# Antibody variants against Listeria YajD

Target, the putative HNH nuclease YajD from Listeria: MNGSKKRIIENGKSKLVPVGYVTNQRKAFEKERARTESERTKFYKSRTWQKCRYHQLLKEPLCERCLSDGVITQAVIVHHIIDTYTSIGWDKRMDPENLESICFSCHNKETFQKKAPPPN

Starting antibody Fv: VH: EVQLVQSGAEVKKPGSSVKVSCKASGYDFLIFSIHWVRQAPGQGLEWIGEIITDYGLANYNQKFKDRATLTVDKSTSTAYMELSSLRSEDTAVYYCARIKDIGPGGVALGIWGQGTLVTVSS VL: DIQMTQSPSSVSASVGDRVTITCKASQGISSALAWYQQKPGKSPKLLIYAGDNLESGVPSRFSDSGSGTDFTLTISSLQPEDFATYFCQQYYDNTLTFGGGTKVEIK

Structure prediction before any mutation:
Amino acid sequence: MNGSKKRIIENGKSKLVPVGYVTNQRKAFEKERARTESERTKFYKSRTWQKCRYHQLLKEPLCERCLSDGVITQAVIVHHIIDTYTSIGWDKRMDPENLESICFSCHNKETFQKKAPPPN
Amino acid sequence: EVQLVQSGAEVKKPGSSVKVSCKASGYDFLIFSIHWVRQAPGQGLEWIGEIITDYGLANYNQKFKDRATLTVDKSTSTAYMELSSLRSEDTAVYYCARIKDIGPGGVALGIWGQGTLVTVSS
Amino acid sequence: DIQMTQSPSSVSASVGDRVTITCKASQGISSALAWYQQKPGKSPKLLIYAGDNLESGVPSRFSDSGSGTDFTLTISSLQPEDFATYFCQQYYDNTLTFGGGTKVEIK
């Protein structure tokens, strides 16, 4: 008996497909995300990014979040305020207004607090 | 090129103090803190503390808080580590180090001085 | 403090061998772990950071795996220049702690 099927709507039409079927829309999203992650990895390893990061730490060597709480802590990470996973964040990946200097503790607290899937 | 150059080897008697220098070049000294790490003969690495060079403010490993003093001289881009009340177990190579600017963010210690051997013997 | 437990303390190996070194954190540190290589009389050299990122110039035979508390450094085919001591180090918080080290020696 072929009992493992589900109903989906794809391109405005209803059809029965096997359980575990992946829609064409989902396949296209996963392909784009995989390409985007490769581009992000290449960017963060680039000399262009290294120079940008250095200039940000030159401008603000202290953790901006700790400083806002009156605590003086060394910054070690340059964080994108608008995530480079987004189209806007990617377009502004070099924009100084989209950069923030933070320490290890603040960086790791943010990642853990958001409870997002582990960053790659 | 970024460099951390340390003062030479020292021989000290128990109960005395030692002050090791670390001169930075090739970058703006005030951007990054300087960390101090030691390694006893045949043993692992032990973090002593860090100094935030712009503020002259130090954070210490609790083990060393009562005996270690970290300072800077901004005019010469030089950090100092002083360890007082020396004992034979303080015999070690003392390193200064800085984070290295790699990838999406700063990582642990990627820039190291050459090390300073401090020998404590009677 | 986050304590780092590294094993083994030493390993004897031959050129071409696969060498595996483990590091365990006393609490979760996500992927905030670095590996260092140190040759006699020399300063430590950063090899791997953030769990799987090789520093520039580090051969691809070096790899890291793990996340959370358990991490493994692997040298897939040991070369003569790889005989050294290896350390792990956490940077999850602002207090840095190192593993005890693993000496890789010629068999």

H: and L: mark the antibody's heavy and light chains, and target residues have no prefix. Numbering is sequential along each chain.

The site includes a helical face bearing R53, Y54, L57 and L58, loop residues P61, L62 and I72 to Q74, a strand carrying V76 and I77, and a second helical patch at F104, S105 and N108. The light chain meets this second patch, and the heavy chain covers the rest. However plausible they seem, all structures and binding effects here are computed, not measured.

## 1. H:G103→L

This CDR-H3 replacement is expected to hurt badly. The glycine's backbone hydrogen-bonds to W49, whereas the leucine variant cannot be placed reliably on the target. The loop may need glycine's flexibility or small size here.

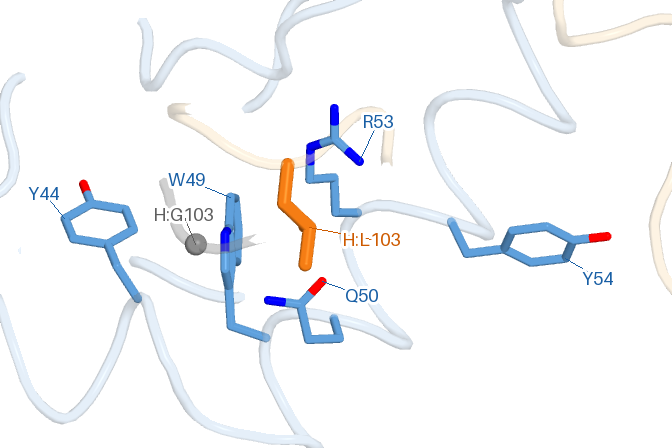
H:G103→L overlaid on the earlier pose near Y44, W49 and R53, with the old residue gray, the new one orange and target residues blue. In every panel, a dashed line is a polar contact in that particular model; the text goes by what most predictions agree on, which may be fewer bonds.

## 2. H:S33→D + H:D101→P + H:I102→L + H:V107→I

With these four replacements, the Fv is predicted to bind far more weakly. H:S33 in CDR-H1 lies against Q74, while in CDR-H3, H:D101 forms a salt bridge with R53, H:I102 grazes R53 and H:V107 grazes F104. Proline cannot keep the salt bridge, but the new complex is uncertain and no single replacement can be blamed.

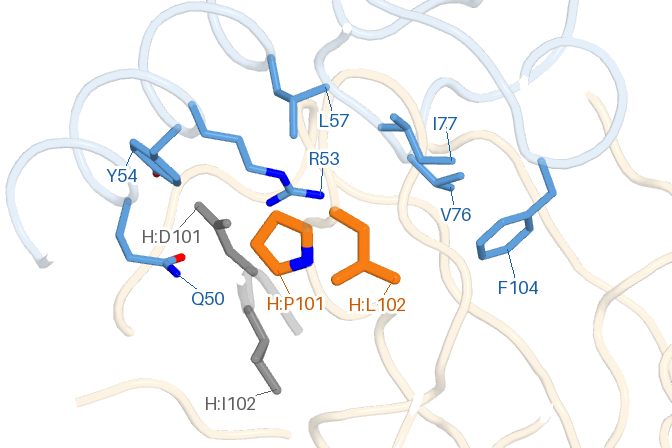
H:D101→P + H:I102→L overlaid on the earlier pose near R53, Y54 and V76.

## 3. H:S33→N

Asparagine at H:33 makes the Fv much less likely to bind, by the model. Serine packs against Q74 and makes a backbone hydrogen bond to it. The variant has no dependable structure, which suggests little room for a larger polar side chain.

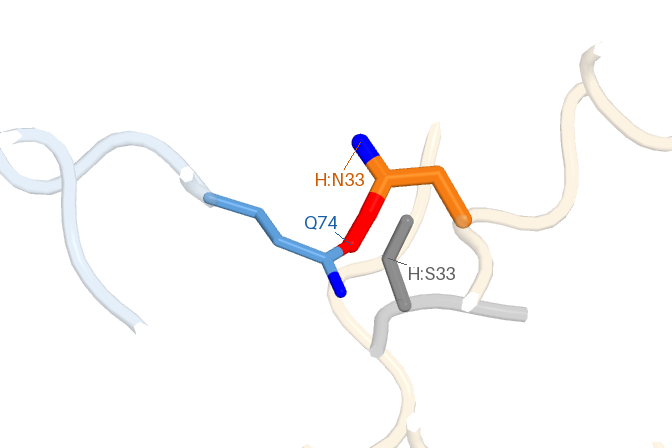
H:S33→N beside Q74.

## 4. L:N94→P

Proline at this CDR-L3 position is expected to hurt severely. The asparagine rests on C103 and forms hydrogen bonds with S105. Proline lacks both a polar side chain and a backbone NH, which may be why no clear binding mode emerges.

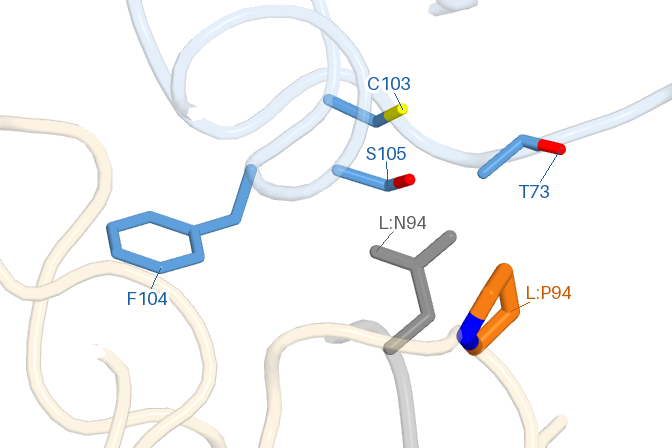
L:N94→P near T73, C103, F104 and S105.

## 5. H:I99→M

The methionine variant is predicted to bind much more weakly. H:I99 in CDR-H3 sits against V76, and methionine's contacts cannot be assigned. Both are hydrophobic, so isoleucine's compact, branched shape probably matters.

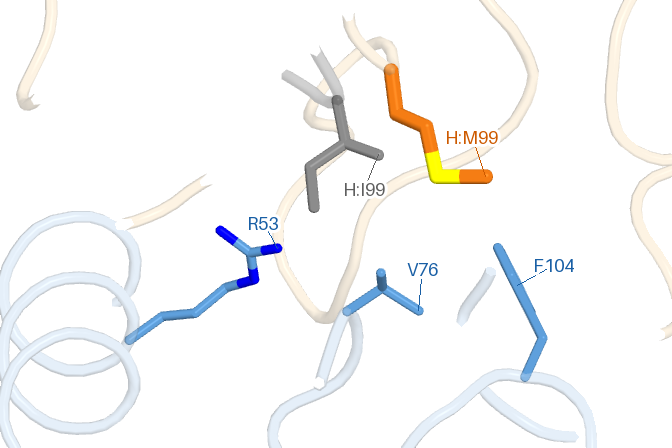
H:I99→M near R53, V76 and F104.

## 6. H:S33→K + H:I102→L + H:G106→W + H:V107→F

By the model, this combination is far less likely to bind. Beforehand, H:S33 meets Q74, H:G106 shares a backbone hydrogen bond with V76, and the other two positions only brush the target. Added bulk may crowd the interface, though the variant's placement is too uncertain to say where.

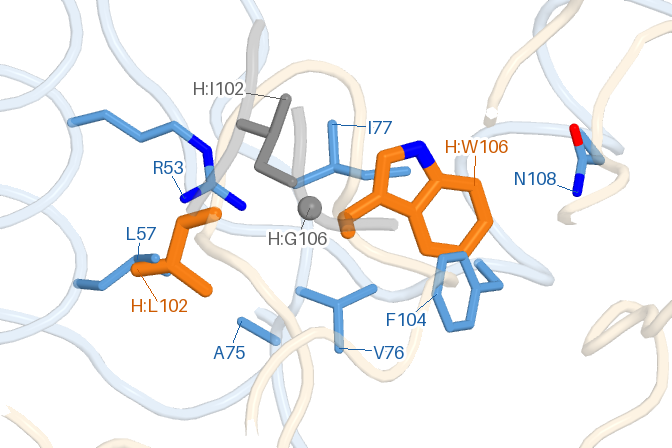
H:I102→L + H:G106→W overlaid on the earlier pose near R53, V76 and F104.

## 7. H:G106→N

This CDR-H3 variant is predicted to bind far more tightly and becomes the working design. Glycine's backbone bond to V76 disappears, and asparagine makes no lasting target contact. Elsewhere, H:D101 gains a hydrogen bond to Y54 and H:I102 settles against Y54 and V76, while H:S33 loses its bond to Q74. The benefit seems indirect, perhaps arising from a rearranged loop.

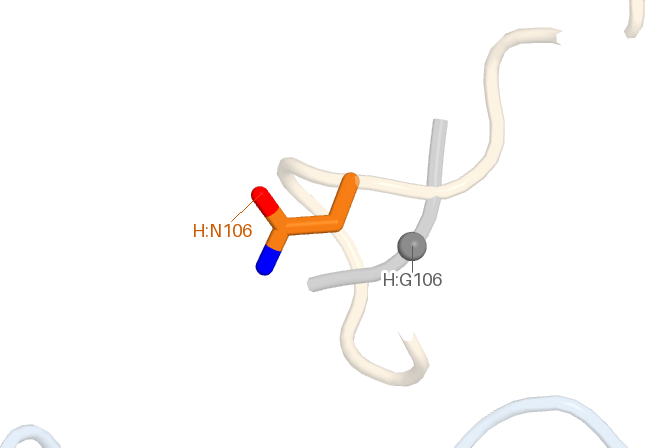
H:G106→N, with the earlier binder overlaid on the new pose.

## 8. L:T95→R

Arginine at L:95 leaves predicted binding about the same and is not kept. Neither side chain holds a steady target contact from this CDR-L3 position, which fits the neutral result.

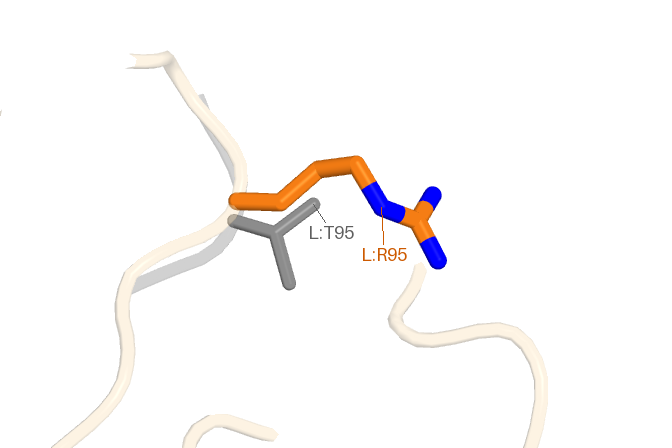
L:T95→R, with no target residue near enough to draw.

## 9. L:Y91→A

Shortening this CDR-L3 side chain is expected to hurt greatly. Tyrosine packs against F104, and with alanine the model finds no convincing complex. Lost aromatic packing is a plausible cause in this sequence context.

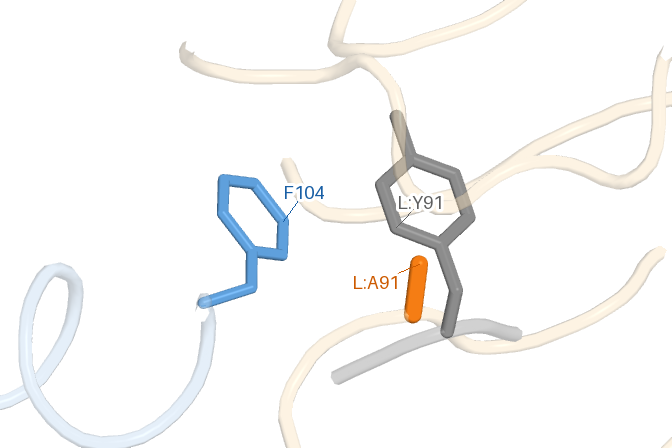
L:Y91→A beside F104.

## 10. H:D28→L + H:I52→Y + H:P104→L + H:V107→Y

This variant is predicted to bind far more weakly. In the working design, H:D28 grazes L58, H:I52 in CDR-H2 nestles among L62, I72, T73 and Q74, H:P104 meets I77 and target histidine H107, and H:V107 meets V76 and F104. The tyrosines may overfill their spaces, but no reliable structure results and the effects cannot be separated.

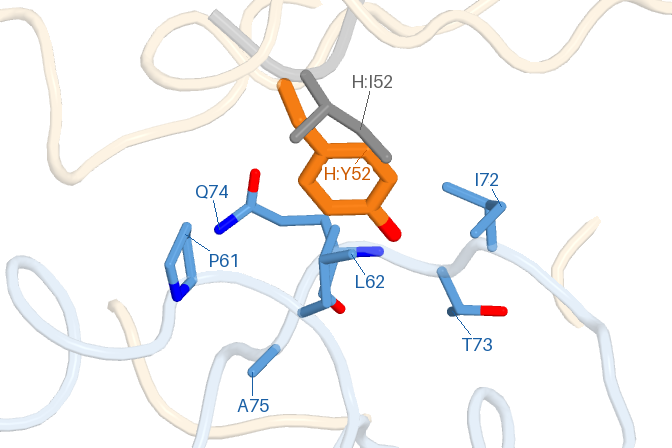
H:I52→Y overlaid on the earlier pose near L62, I72, T73 and Q74.

## 11. H:V107→A

Alanine at H:107 is expected to hurt. Valine spans V76 and F104, whereas alanine reaches only F104. The cost probably comes from the missing hydrophobic contact with the strand.

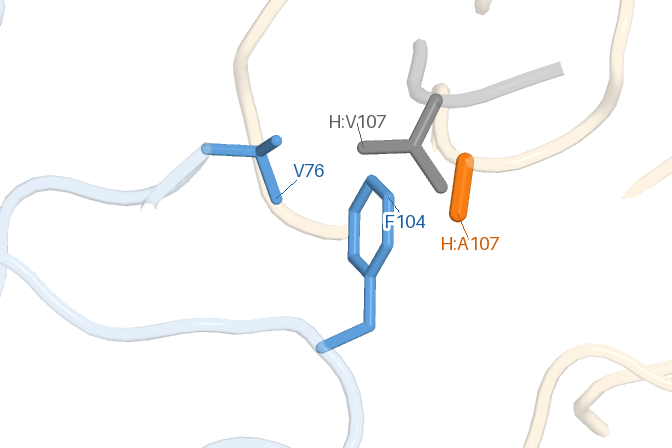
H:V107→A with V76 and F104.

## 12. H:D28→M + H:D54→S + L:Y91→A + L:T95→R

This variant is more likely to bind, by the model, and all four replacements join the working design. H:M28 in CDR-H1 packs against L58, which aspartate only grazed, and H:S54 in CDR-H2 keeps the contact with P61. L:A91 scarcely reaches F104, and L:R95 has no steady contact.

Removing charges beside nonpolar L58 and P61 may help, but neither heavy-chain replacement is tested alone. L:Y91→A, so costly in variant 9, is tolerated here for reasons the contacts do not reveal.

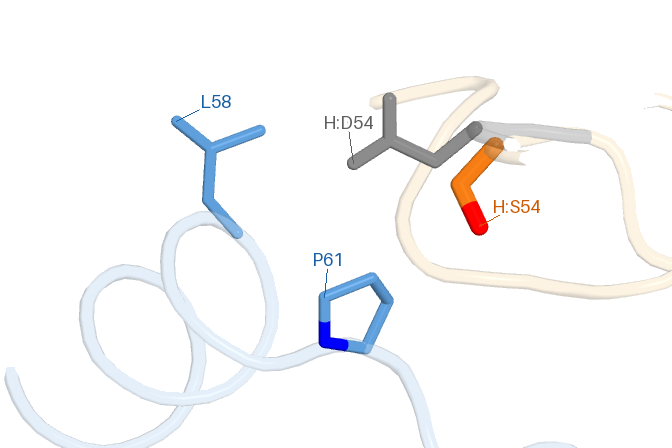
H:D54→S near L58 and P61.

## 13. H:N59→R + H:D101→Y + H:V107→I + L:Y92→F

Together, these replacements are expected to hurt badly. Beforehand, H:N59 brushes I72, H:D101 hydrogen-bonds to Y54, H:V107 lies against V76 and F104, and L:Y92 rests on N108. The new contacts are unresolved. As in variant 2, losing the aspartate is one of several possible causes.

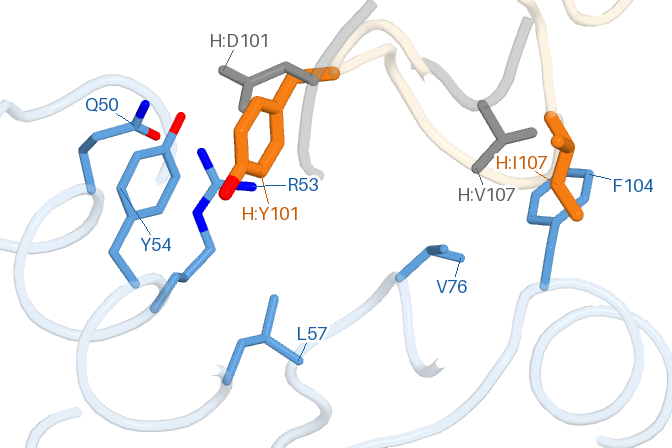
H:D101→Y + H:V107→I overlaid on the earlier pose near R53, Y54, V76 and F104.

## 14. H:L30→I + H:S33→Y + H:D101→M + L:A32→V

The Fv with this set is predicted to bind much more weakly. H:L30 grazes P61, H:S33 meets Q74, H:D101 bonds to Y54, and L:A32 in CDR-L1 touches F104. The variant yields no trustworthy complex, and crowding at the two small residues or loss of the hydrogen bond could contribute.

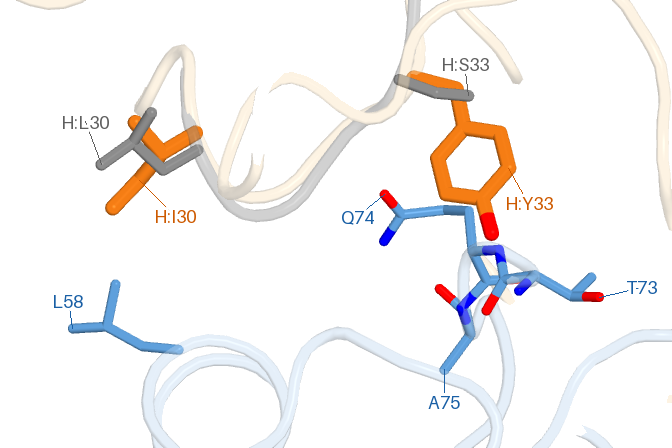
H:S33→Y + H:L30→I overlaid on the earlier pose near L58, T73 and Q74.

## 15. H:S54→P

Proline at H:54 is expected to hurt greatly. Both serine and proline pack against P61, so the contacts do not explain the drop. Proline may restrict the CDR-H2 backbone unfavorably.

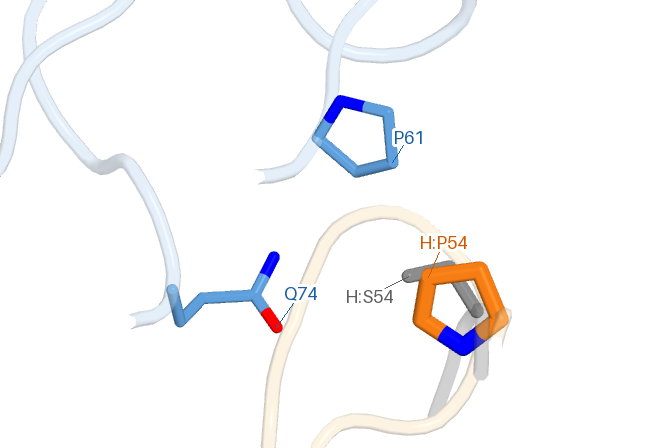
H:S54→P near P61 and Q74.

## 16. H:S33→D + H:L57→G + L:A91→P + L:Y92→H

The model rates this variant far less likely to bind. It alters the packing of H:S33 on Q74, H:L57 on I72 and L:Y92 on N108, along with L:A91's faint contact with F104. No clear arrangement emerges. Lost packing and altered loop flexibility are both possible causes.

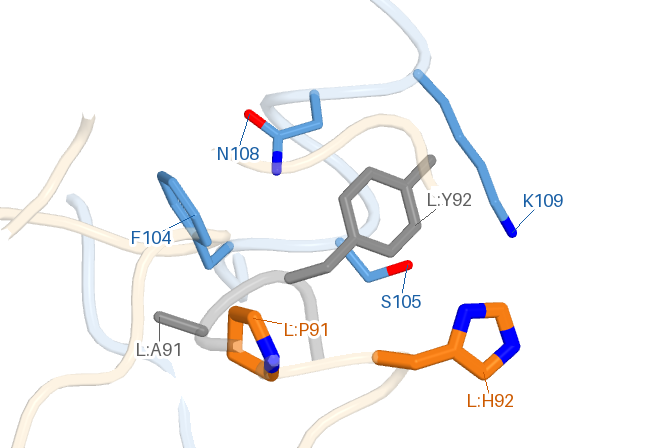
L:Y92→H + L:A91→P overlaid on the earlier pose near F104, S105 and N108.

## 17. H:N106→G

With glycine restored, the Fv is predicted to bind more tightly and becomes the working design. Asparagine had no steady contact, and glycine only brushes F104. Elsewhere, H:D101 gains a salt bridge with R53, H:I102 reaches I77 and L:Y92 packs against F104. Meanwhile, H:P104 leaves I77 and target H107, and H:V107 leaves F104.

The opposite replacement is expected to help in variant 7, so the preference at H:106 apparently depends on the surrounding sequence, which changed in variant 12.

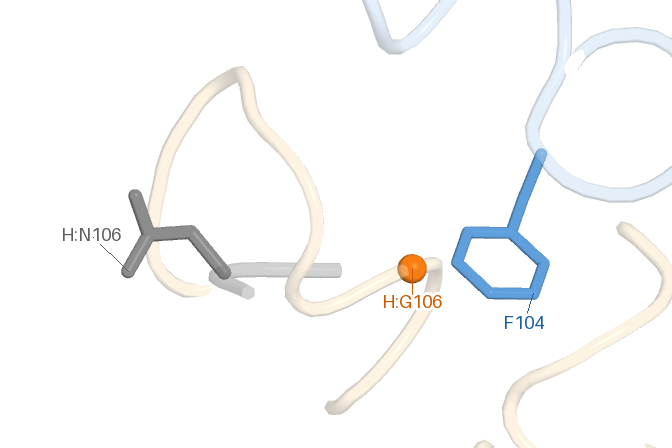
H:N106→G near F104, with the earlier binder overlaid on the new pose.

## The resulting design

Variant 17 is the best overall and is predicted to bind far more tightly than the start, with a confidently modelled interface. Its net changes are H:D28→M + H:D54→S + L:Y91→A + L:T95→R.

Sequence: VH: EVQLVQSGAEVKKPGSSVKVSCKASGYMFLIFSIHWVRQAPGQGLEWIGEIITSYGLANYNQKFKDRATLTVDKSTSTAYMELSSLRSEDTAVYYCARIKDIGPGGVALGIWGQGTLVTVSS VL: DIQMTQSPSSVSASVGDRVTITCKASQGISSALAWYQQKPGKSPKLLIYAGDNLESGVPSRFSDSGSGTDFTLTISSLQPEDFATYFCQQAYDNRLTFGGGTKVEIK

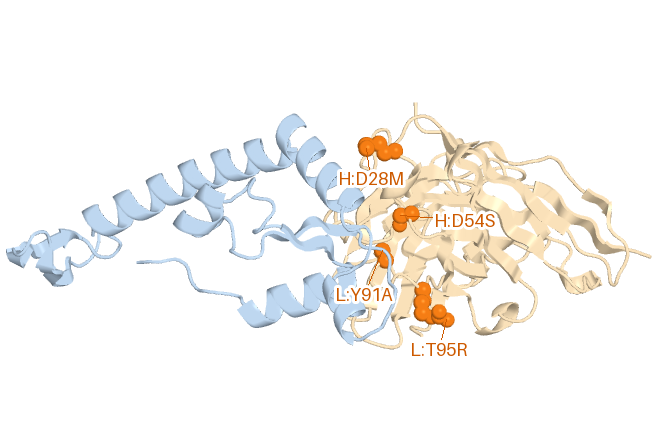
The whole complex, with YajD pale blue, the Fv pale orange and side chains that differ from the start as orange spheres.

## What YajD wants from a binder

The predictions favor hydrophobic cover for the Y54, L57 and L58 face, supplied by H:M28, H:I31, H:F32 and H:I102, with acidic H:D101 engaging R53 and Y54. Branched aliphatic residues suit the strand and loop: H:I99, H:I102 and H:V107 near V76, and H:I52 against L62 and I72 to Q74. Small serines fit at H:33 beside Q74 and at H:54 beside P61.

On the light chain, the favored design places L:A32 against F104 and aromatic, hydrogen-bonding L:Y92 across F104, S105 and N108. Polar L:N94 bonds to the Q74 backbone.

The predictions disfavor larger residues at H:33, leucine at H:103, methionine at H:99, alanine at H:107, and proline at H:54 or L:94. Preferences at H:106 and L:91 appear to depend on context, so both are worth retesting whenever other positions change.